# Nanobody design against RumA

The target was the 23S rRNA (uracil-5-)-methyltransferase RumA from the Bacteroidota/Chlorobiota group, possibly a single domain of it.

Target sequence: MVNLVTSEDRPELVRELSDALLEAFPAITTVINNINDRPTPTAVGRYEHILHGPGYITDHIGPYEFEIGANAFFQTNTRQAERLYDVARRYAEIQAGDTLYDLYCGVGTLTLFLSDKASNVLGIELSEVAIGNARQNAKKNGVKNVDFLQGDIQEVFKEEVVSRHGMPDCLITDPPRAGMHPDVVDQLNKLKVPKMVYVSCNSATMARDLKKLNEVYCIEEIQPVDMFPQTYHIETVARLRLK

Starting nanobody (numbered sequentially, like the target): QVQLVESGGGPVEAGGSLRLSCAASGRTFDIDVFAWFRQAPGKEREFLSVLMWEDGSASIADSVKGRFTMSRDPAKITVYLQMNGLKPEDTAVYYCAATERRLARLPGLTFLYVDWGQGTQVTVSS

This is the structural model for those sequences.
């Protein structure tokens, strides 16, 4: 049984995700959808003061600041990004002393959002521009427990890197539309990471990757998040735990 | 590498219209999001619009809503900014930007975009 948790009733989007899961996992006999319409626990009062002019909207997301324009479109997207990051944080369950890996870390926004609870963090990203921006973001925010590596994840994410940076207690992966390289999935199955979170923009490649990961990991919960309400684009977050 | 080439800028009279184009070439497989920004002299870059490449859906900044629209041509891997009712305050260099959706979760932040065009000048005379 797989439980799809959503914040509102989105039957078309839930069906697309369910169909991808059922194709990837033929043994699934039951898929249910639970709707959780609870409001987010974000700092709503701060948004109201900043939202009336050009200002800082993301300074309400933990101790880290990201400059966002005061446009109403941006404010809506900020709330959806906060929901996505809050789901990822809840699923990660980072404990003090944990080593965190962030695969496909991009410009390091989620990396920094999660870093305050971890002992050390490693971010890996292919894009040289994105990694440069990630390092700048860490510096601007005074974050010192994060290392960023530029390169193909399938080439970088190997035994040498793990021995240098420590075994991950928690791992976030946020791959592009193509999903993860098969060698990256194989490495994750070899490492047997206790706590893993998969963030996806593509339900089909996510389902493919989850099928291989399910050889070693339980897929405990999956939550779709509507990232662009005006455009109806969905991101999906999966909680995985070692079997 | 992705190359973004803007065109269609130039001088225009107040009240007039222009259509900007941004053609993408190179390794375009990973582009999910296009955006338009502008930068007036002595000011920071201002977000104008974002388009999701997959379905062509777009959103426009409130400052230009009702005057500007964003669209695409999937066959040419090209996005457009249609600018109507132009004002002298619209004088700026207009930039096209692109990135993956996972990077642009907060689409107004310039540092989330990994590919940028060289810009095209729009000059609106009074």

All structures and effects below came from a prediction model, and nothing was measured in the lab.

## 1. Arg102→Leu + Leu112→Ile

Arg102→Leu + Leu112→Ile, both in CDR3, was predicted to be strongly deleterious relative to the starting design, the first baseline. The mutant could not be placed reliably on the target. Arg102 had formed a salt bridge with target Glu125 and a hydrogen bond to the Tyr104 backbone, which leucine's side chain cannot do. That loss probably outweighed reshaping Leu112, which lay against target Val107.

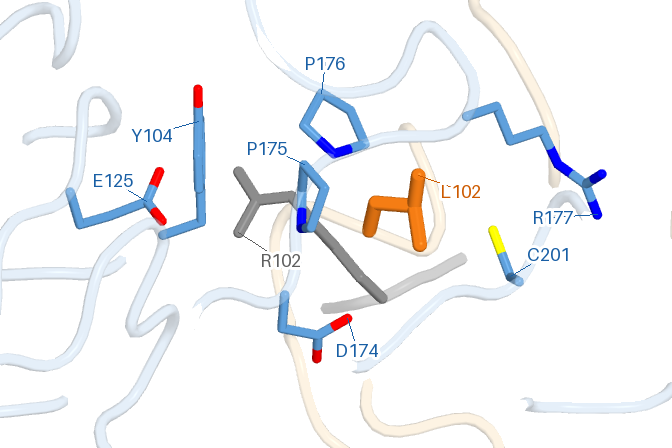
Arg102→Leu near target Tyr104, Glu125 and Asp174, with the old side chain in gray, the new one in orange and target residues in blue. Throughout, dashed lines are the polar contacts of just the one model drawn; the description keeps to bonds found in a majority of the models.

## 2. Asp55→Leu + Arg101→Asn

Asp55→Leu + Arg101→Asn was predicted to be highly deleterious, and its pose was uncertain. Asp55 in CDR2 and Arg101 in CDR3 had both hydrogen-bonded to target His233, and Arg101 also reached target Cys201 and paired with Glu235. Leucine is nonpolar and asparagine is short and uncharged, so together they may have dismantled this polar network.

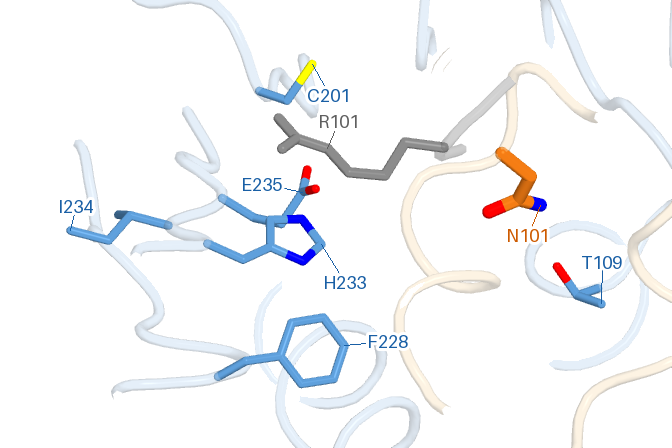
Arg101→Asn with target Cys201, His233 and Glu235.

## 3. Arg105→Phe + Phe111→Leu

For Arg105→Phe + Phe111→Leu in CDR3, the predicted effect was severely deleterious, with no dependable pose. Arg105 had rested against target Leu84 and Met227 while bridging Asp174 and Glu235. A phenyl ring offers those carboxylates no countercharge, a likely cost. Leucine also reduced the bulk at position 111, where phenylalanine had contacted target Phe66, Val107, Asn133 and Asn137.

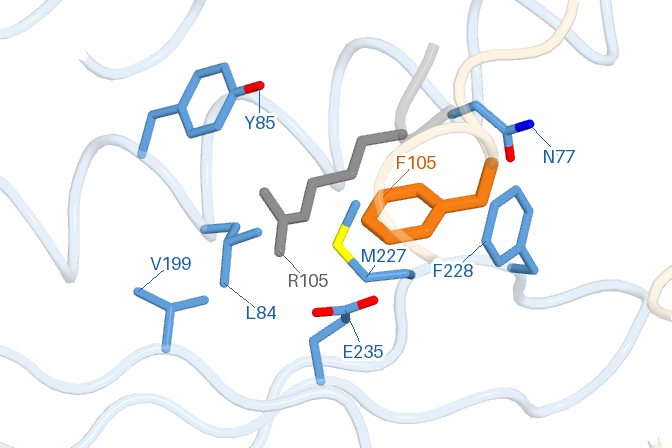
Arg105→Phe overlaid on the baseline pose, with target Leu84, Met227 and Glu235.

## 4. Leu106→Ile + Phe111→Tyr

Leu106→Ile + Phe111→Tyr was predicted to be strongly deleterious and gave no trustworthy complex. Leu106 in CDR3 had fitted against target Thr78 and Ala81. Moving its branch point, or adding a hydroxyl to the ring at 111, may have spoiled a close fit, but the contacts did not explain so large an effect.

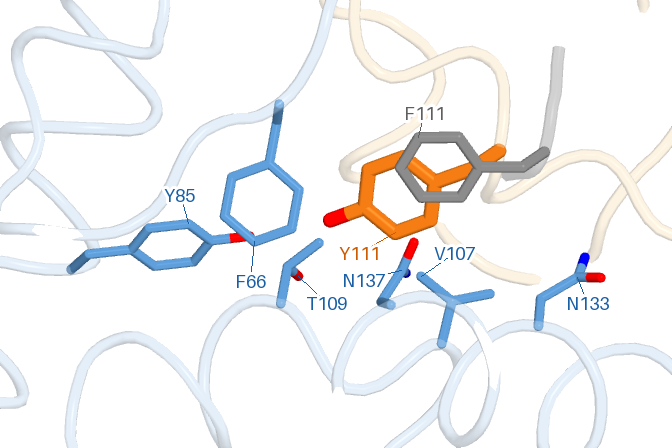
Phe111→Tyr overlaid on the baseline pose, with target Phe66, Val107, Asn133 and Asn137.

## 5. Asp32→Glu + Pro107→Leu

The prediction for Asp32→Glu + Pro107→Leu was sharply deleterious, leaving the binding mode unresolved. Asp32 in CDR1 had formed a salt bridge with target Arg177, and Pro107 in CDR3 had nestled against target Phe73, Asn77 and Phe228. The mutations preserved charge and hydrophobicity respectively, so side-chain length or shape may have been the problem.

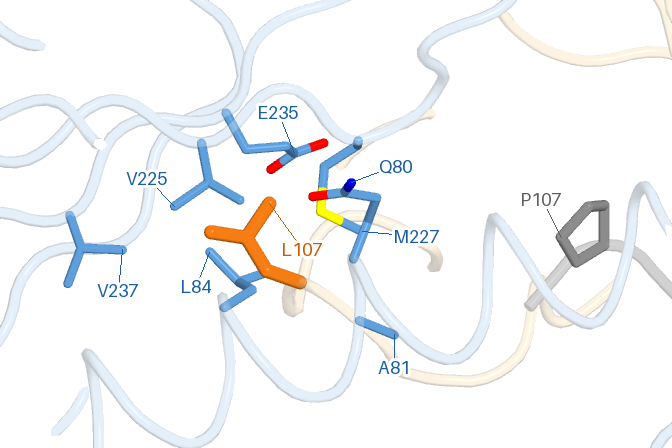
Pro107→Leu overlaid on the baseline pose, with target Ala81, Leu84 and Met227.

## 6. Glu100→Gln + Ala104→Trp

Glu100→Gln + Ala104→Trp was predicted to be deleterious, and the pose was unreliable. These CDR3 residues had only grazed the target, Glu100 at Pro176 and Ala104 at Phe228. With little contact to lose, tryptophan's bulk or the missing charge may have disturbed the loop itself.

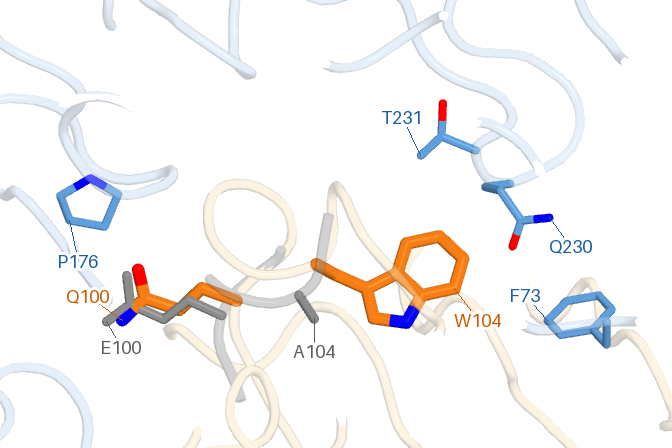
Glu100→Gln + Ala104→Trp with target Phe73, Pro176, Gln230 and Thr231.

## 7. Asp55→Asn + Ala104→Pro

Asp55→Asn + Ala104→Pro had a strongly deleterious predicted effect, with no settled pose. Asparagine could in principle have kept the hydrogen bond from Asp55 to target His233, though without the charge. Proline restricts the backbone and may have distorted CDR3 between Arg102 and Arg105.

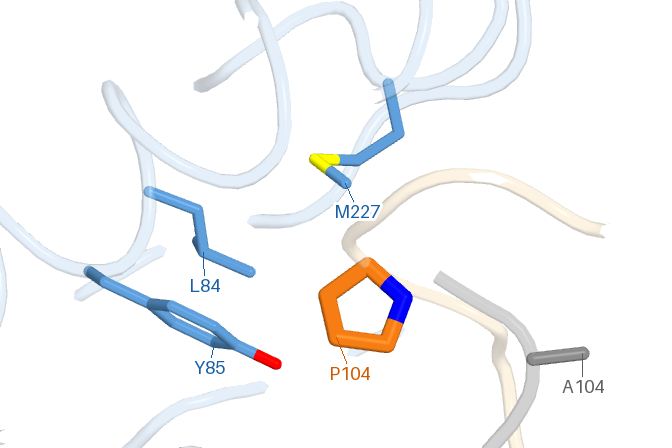
Ala104→Pro overlaid on the baseline pose, with target Leu84, Tyr85 and Met227.

## 8. Asp55→Glu + Ser57→Arg

Asp55→Glu + Ser57→Arg in CDR2 was predicted to be neutral, so the starting design remained the baseline. Both positions gave up hydrogen bonds to target His233. Glu55 only brushed target Thr231, while the long Arg57 lay along Thr231 and Tyr232 and hydrogen-bonded to the Gln230 backbone. Binder Arg101 gained packing on His233 but lost its bonds to target Cys201 and Glu235. Gains and losses apparently canceled.

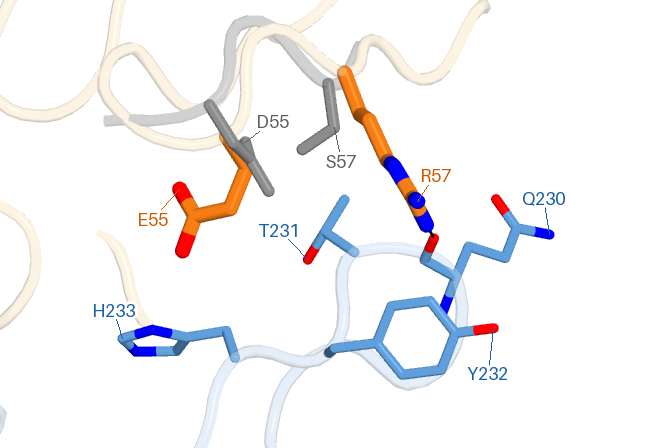
Asp55→Glu + Ser57→Arg with target Gln230, Thr231, Tyr232 and His233.

## 9. Arg102→Tyr + Gly108→Leu

With Arg102→Tyr + Gly108→Leu, the prediction was highly deleterious and the mutant's placement uncertain. Tyrosine can donate a hydrogen bond but cannot replace the salt bridge to target Glu125. Gly108 had only skimmed target Phe74, and adding a side chain there may also have strained CDR3.

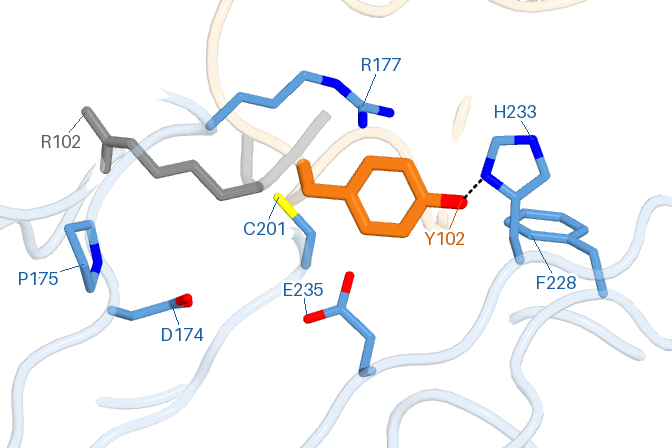
Arg102→Tyr with target Asp174, Pro175 and Arg177.

## 10. Glu54→Asp + Leu103→Phe

Glu54→Asp + Leu103→Phe was predicted to be beneficial, and this mutant became the baseline. In CDR2, Glu54 had made no lasting target contact, whereas the shorter Asp54 hydrogen-bonded to and packed against target His233. Binder Asp55, Ser57 and Arg101 lost their hydrogen bonds to that histidine, although Arg101 now packed on it.

In CDR3, Leu103 had touched target Gly106, and the broader phenylalanine also covered Glu125 and Ala130. Neighboring Arg102 gained contact with target Pro176. Either mutation could have supplied the benefit.

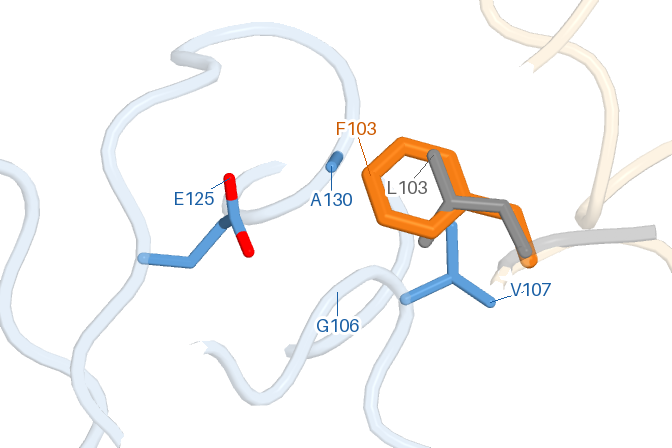
Leu103→Phe with target Gly106, Val107, Glu125 and Ala130.

## 11. Ser59→Leu + Pro107→Ile

For Ser59→Leu + Pro107→Ile, the predicted effect was beneficial, and both mutations were carried forward. Leu59 in CDR2 kept serine's contact with target Phe73 and added packing on Gln230. Ile107 sat against target Phe73 and Phe228, and its backbone hydrogen-bonded to Asn77, as did that of binder Arg105. Some packing by binder Val50 and Asp54 was lost.

More nonpolar surface plausibly suited this aromatic patch. Leucine at 107 had been part of deleterious mutant 5, however, so branching or the accompanying mutation presumably mattered too.

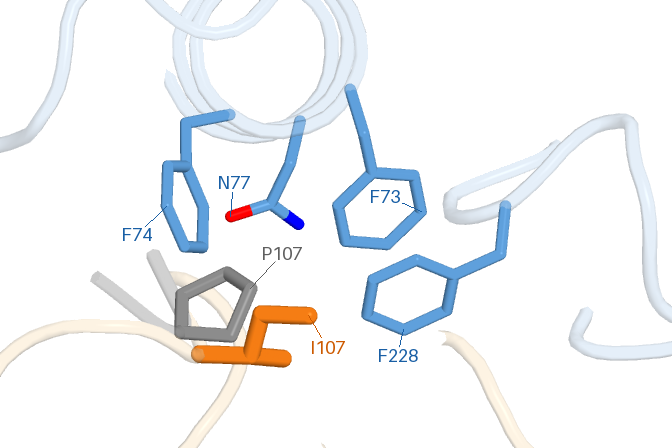
Pro107→Ile with target Phe73, Phe74, Asn77 and Phe228.

## 12. Asp30→Leu + Leu59→Phe

Asp30→Leu + Leu59→Phe came out neutral in the prediction and was not kept. Position 30 in CDR1 lost its faint contact with target Arg177. Phe59 extended leucine's footprint to target Thr231, and the backbone of binder Ile60 bonded to target Asn71, but the extra contact brought no net gain.

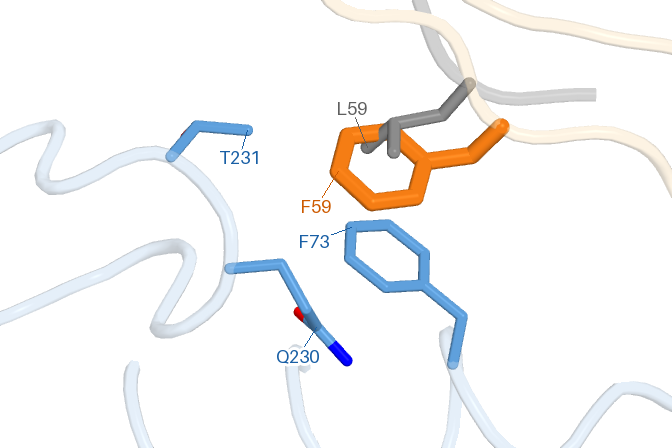
Leu59→Phe with target Phe73, Gln230 and Thr231.

## 13. Asp30→Glu + Leu112→Ala

Asp30→Glu + Leu112→Ala was predicted to be beneficial and set a new baseline. The longer Glu30 lightly touched target Pro176 as well as Arg177. Ala112 grazed target Val107, as leucine had in the previous baseline, suggesting that bulk was unnecessary there. These small contact changes did not explain the gain.

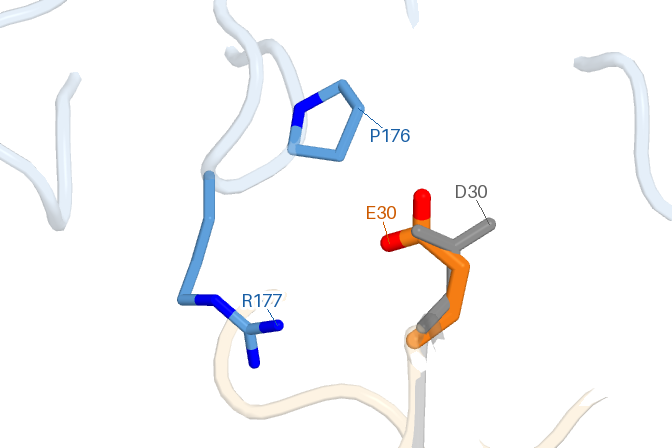
Asp30→Glu with target Pro176 and Arg177.

## 14. Glu30→Tyr + Phe111→Ser

The predicted effect of Glu30→Tyr + Phe111→Ser was beneficial, and the pair entered the baseline. Tyr30 stayed peripheral, just reaching target Arg177. Ser111 gave up the ring's packing on target Phe66, Val107 and Thr109, but kept the backbone hydrogen bond to Asn133 and added a hydrogen bond to Asn137. Binder Leu106 gained contact with Phe66, while Leu59 lost target Gln230 and Thr231.

A small polar residue may have suited the target asparagines better than phenylalanine or the leucine and tyrosine tried earlier, though none was tested alone.

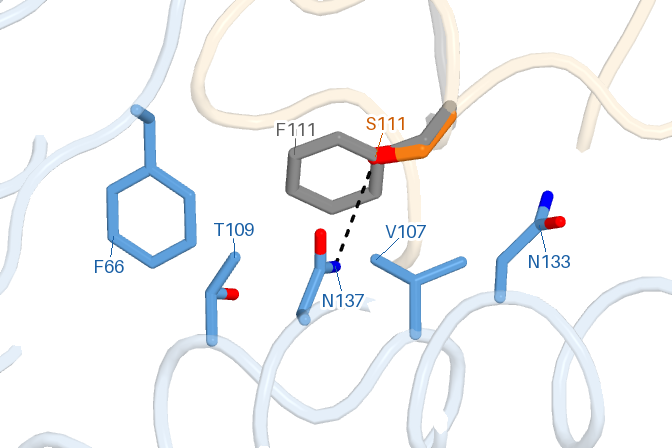
Phe111→Ser with target Phe66, Val107, Asn133 and Asn137.

## 15. Glu100→Leu + Arg102→Tyr

Glu100→Leu + Arg102→Tyr was predicted to be strongly deleterious. Leu100 found packing on target Ser127, but Tyr102 held no stable contact, forfeiting arginine's interactions with target Tyr104, Glu125, Asp174 and Pro176. Other contacts shifted, with binder Asp54 leaving target His233 for Arg177. Every mutant lacking Arg102 had fared badly, consistent with a need for its charge and reach.

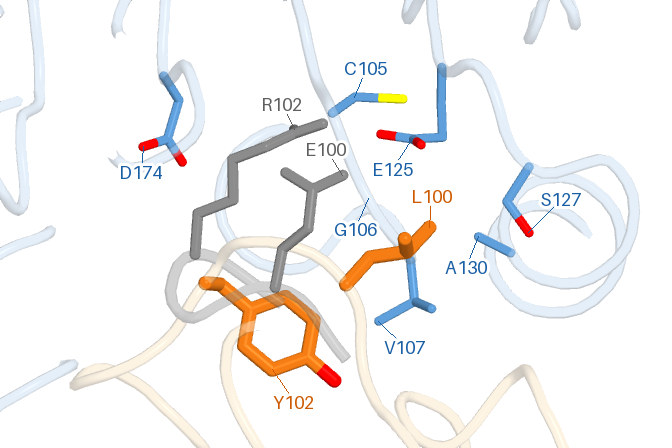
Glu100→Leu + Arg102→Tyr with target Glu125, Ser127 and Asp174.

## 16. Arg101→Tyr + Ser111→Gly

For Arg101→Tyr + Ser111→Gly, the prediction was severely deleterious. Tyr101 packed against target Cys201, Phe228, His233 and Glu235, but lacked arginine's salt bridge to Glu235 and hydrogen bond to the Ile234 backbone. Gly111 retained only the backbone bond to target Asn133. Packing apparently could not replace these polar contacts, although neutral mutant 8 suggested that losing the salt bridge was not the whole explanation.

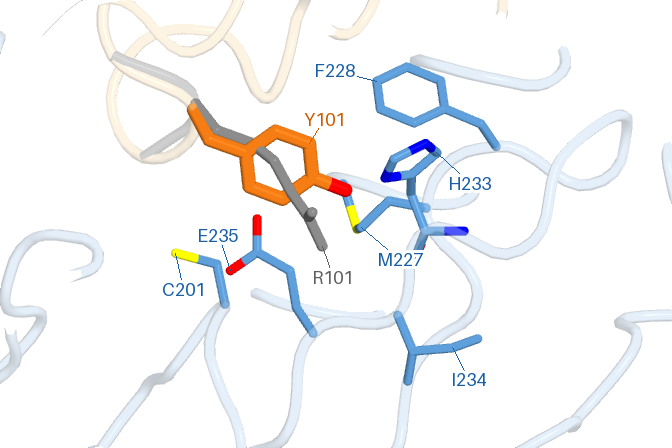
Arg101→Tyr with target Cys201, Phe228, His233 and Glu235.

## 17. Asp32→Gln + Arg105→Tyr

Asp32→Gln + Arg105→Tyr was predicted to be highly deleterious, and no reliable complex emerged. Glutamine removed the charge facing target Arg177, and tyrosine removed the one facing target Asp174 and Glu235. As in mutant 3, an aromatic ring was probably a poor substitute for Arg105.

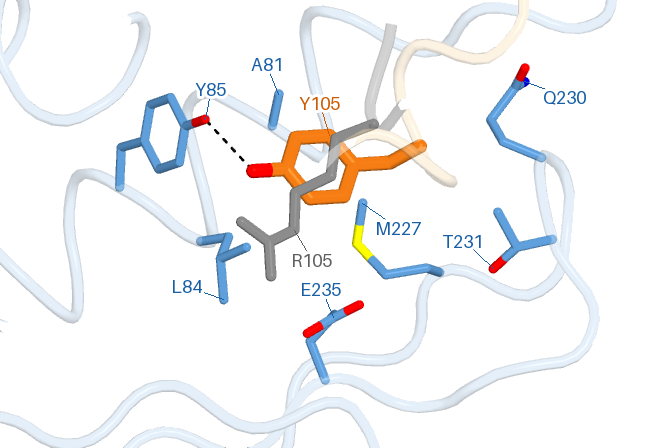
Arg105→Tyr with target Leu84, Tyr85, Met227 and Glu235.

## Final design and what the predictions favor

Mutant 14 was the best design, predicted to be far better than the start and modelled with a confident interface. It carried Asp30→Tyr + Glu54→Asp + Ser59→Leu + Leu103→Phe + Pro107→Ile + Phe111→Ser + Leu112→Ala.

Final sequence: QVQLVESGGGPVEAGGSLRLSCAASGRTFYIDVFAWFRQAPGKEREFLSVLMWDDGSALIADSVKGRFTMSRDPAKITVYLQMNGLKPEDTAVYYCAATERRFARLIGLTSAYVDWGQGTQVTVSS

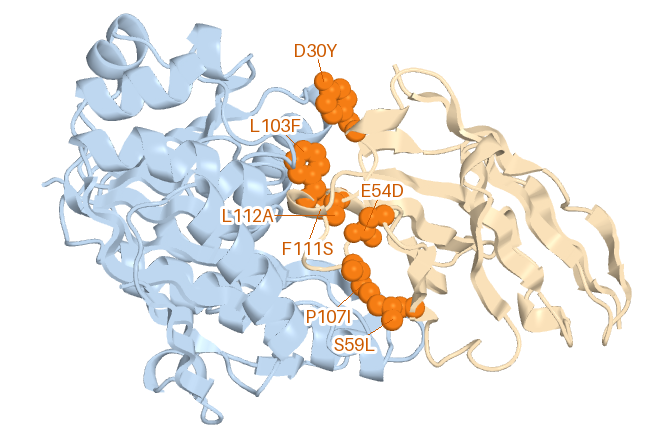
The final complex, with the target in pale blue, the binder in pale orange and side chains that differ from the start as orange spheres.

Because mutations came in pairs, the role of each position is an inference. The predictions favor a CDR3 that presents arginines to the target's acidic residues: Arg101 to Glu235, Arg102 to Glu125, and Arg105 to Asp174 and Glu235. Around them, they favor binder Asp32 facing target Arg177, Asp54 at target His233, and a small hydrogen-bonding residue at 111 beside target Asn133 and Asn137.

Nonpolar side chains complete the modelled interface. Binder Phe103 covers the target surface around Gly106 and Ala130, and Leu106 meets target Phe66, Thr78 and Ala81. Binder Phe47, Met52, Leu59 and Ile107 share the target's aromatic patch of Phe73, Phe74 and Phe228. Binder position 30 tolerates varied side chains, and alanine suffices at 112.

The predictions argue against replacing those arginines with uncharged residues, or putting bulk or proline at binder position 104 and bulk at 108. They also caution against assuming that conservative swaps at 32 or 106 are harmless.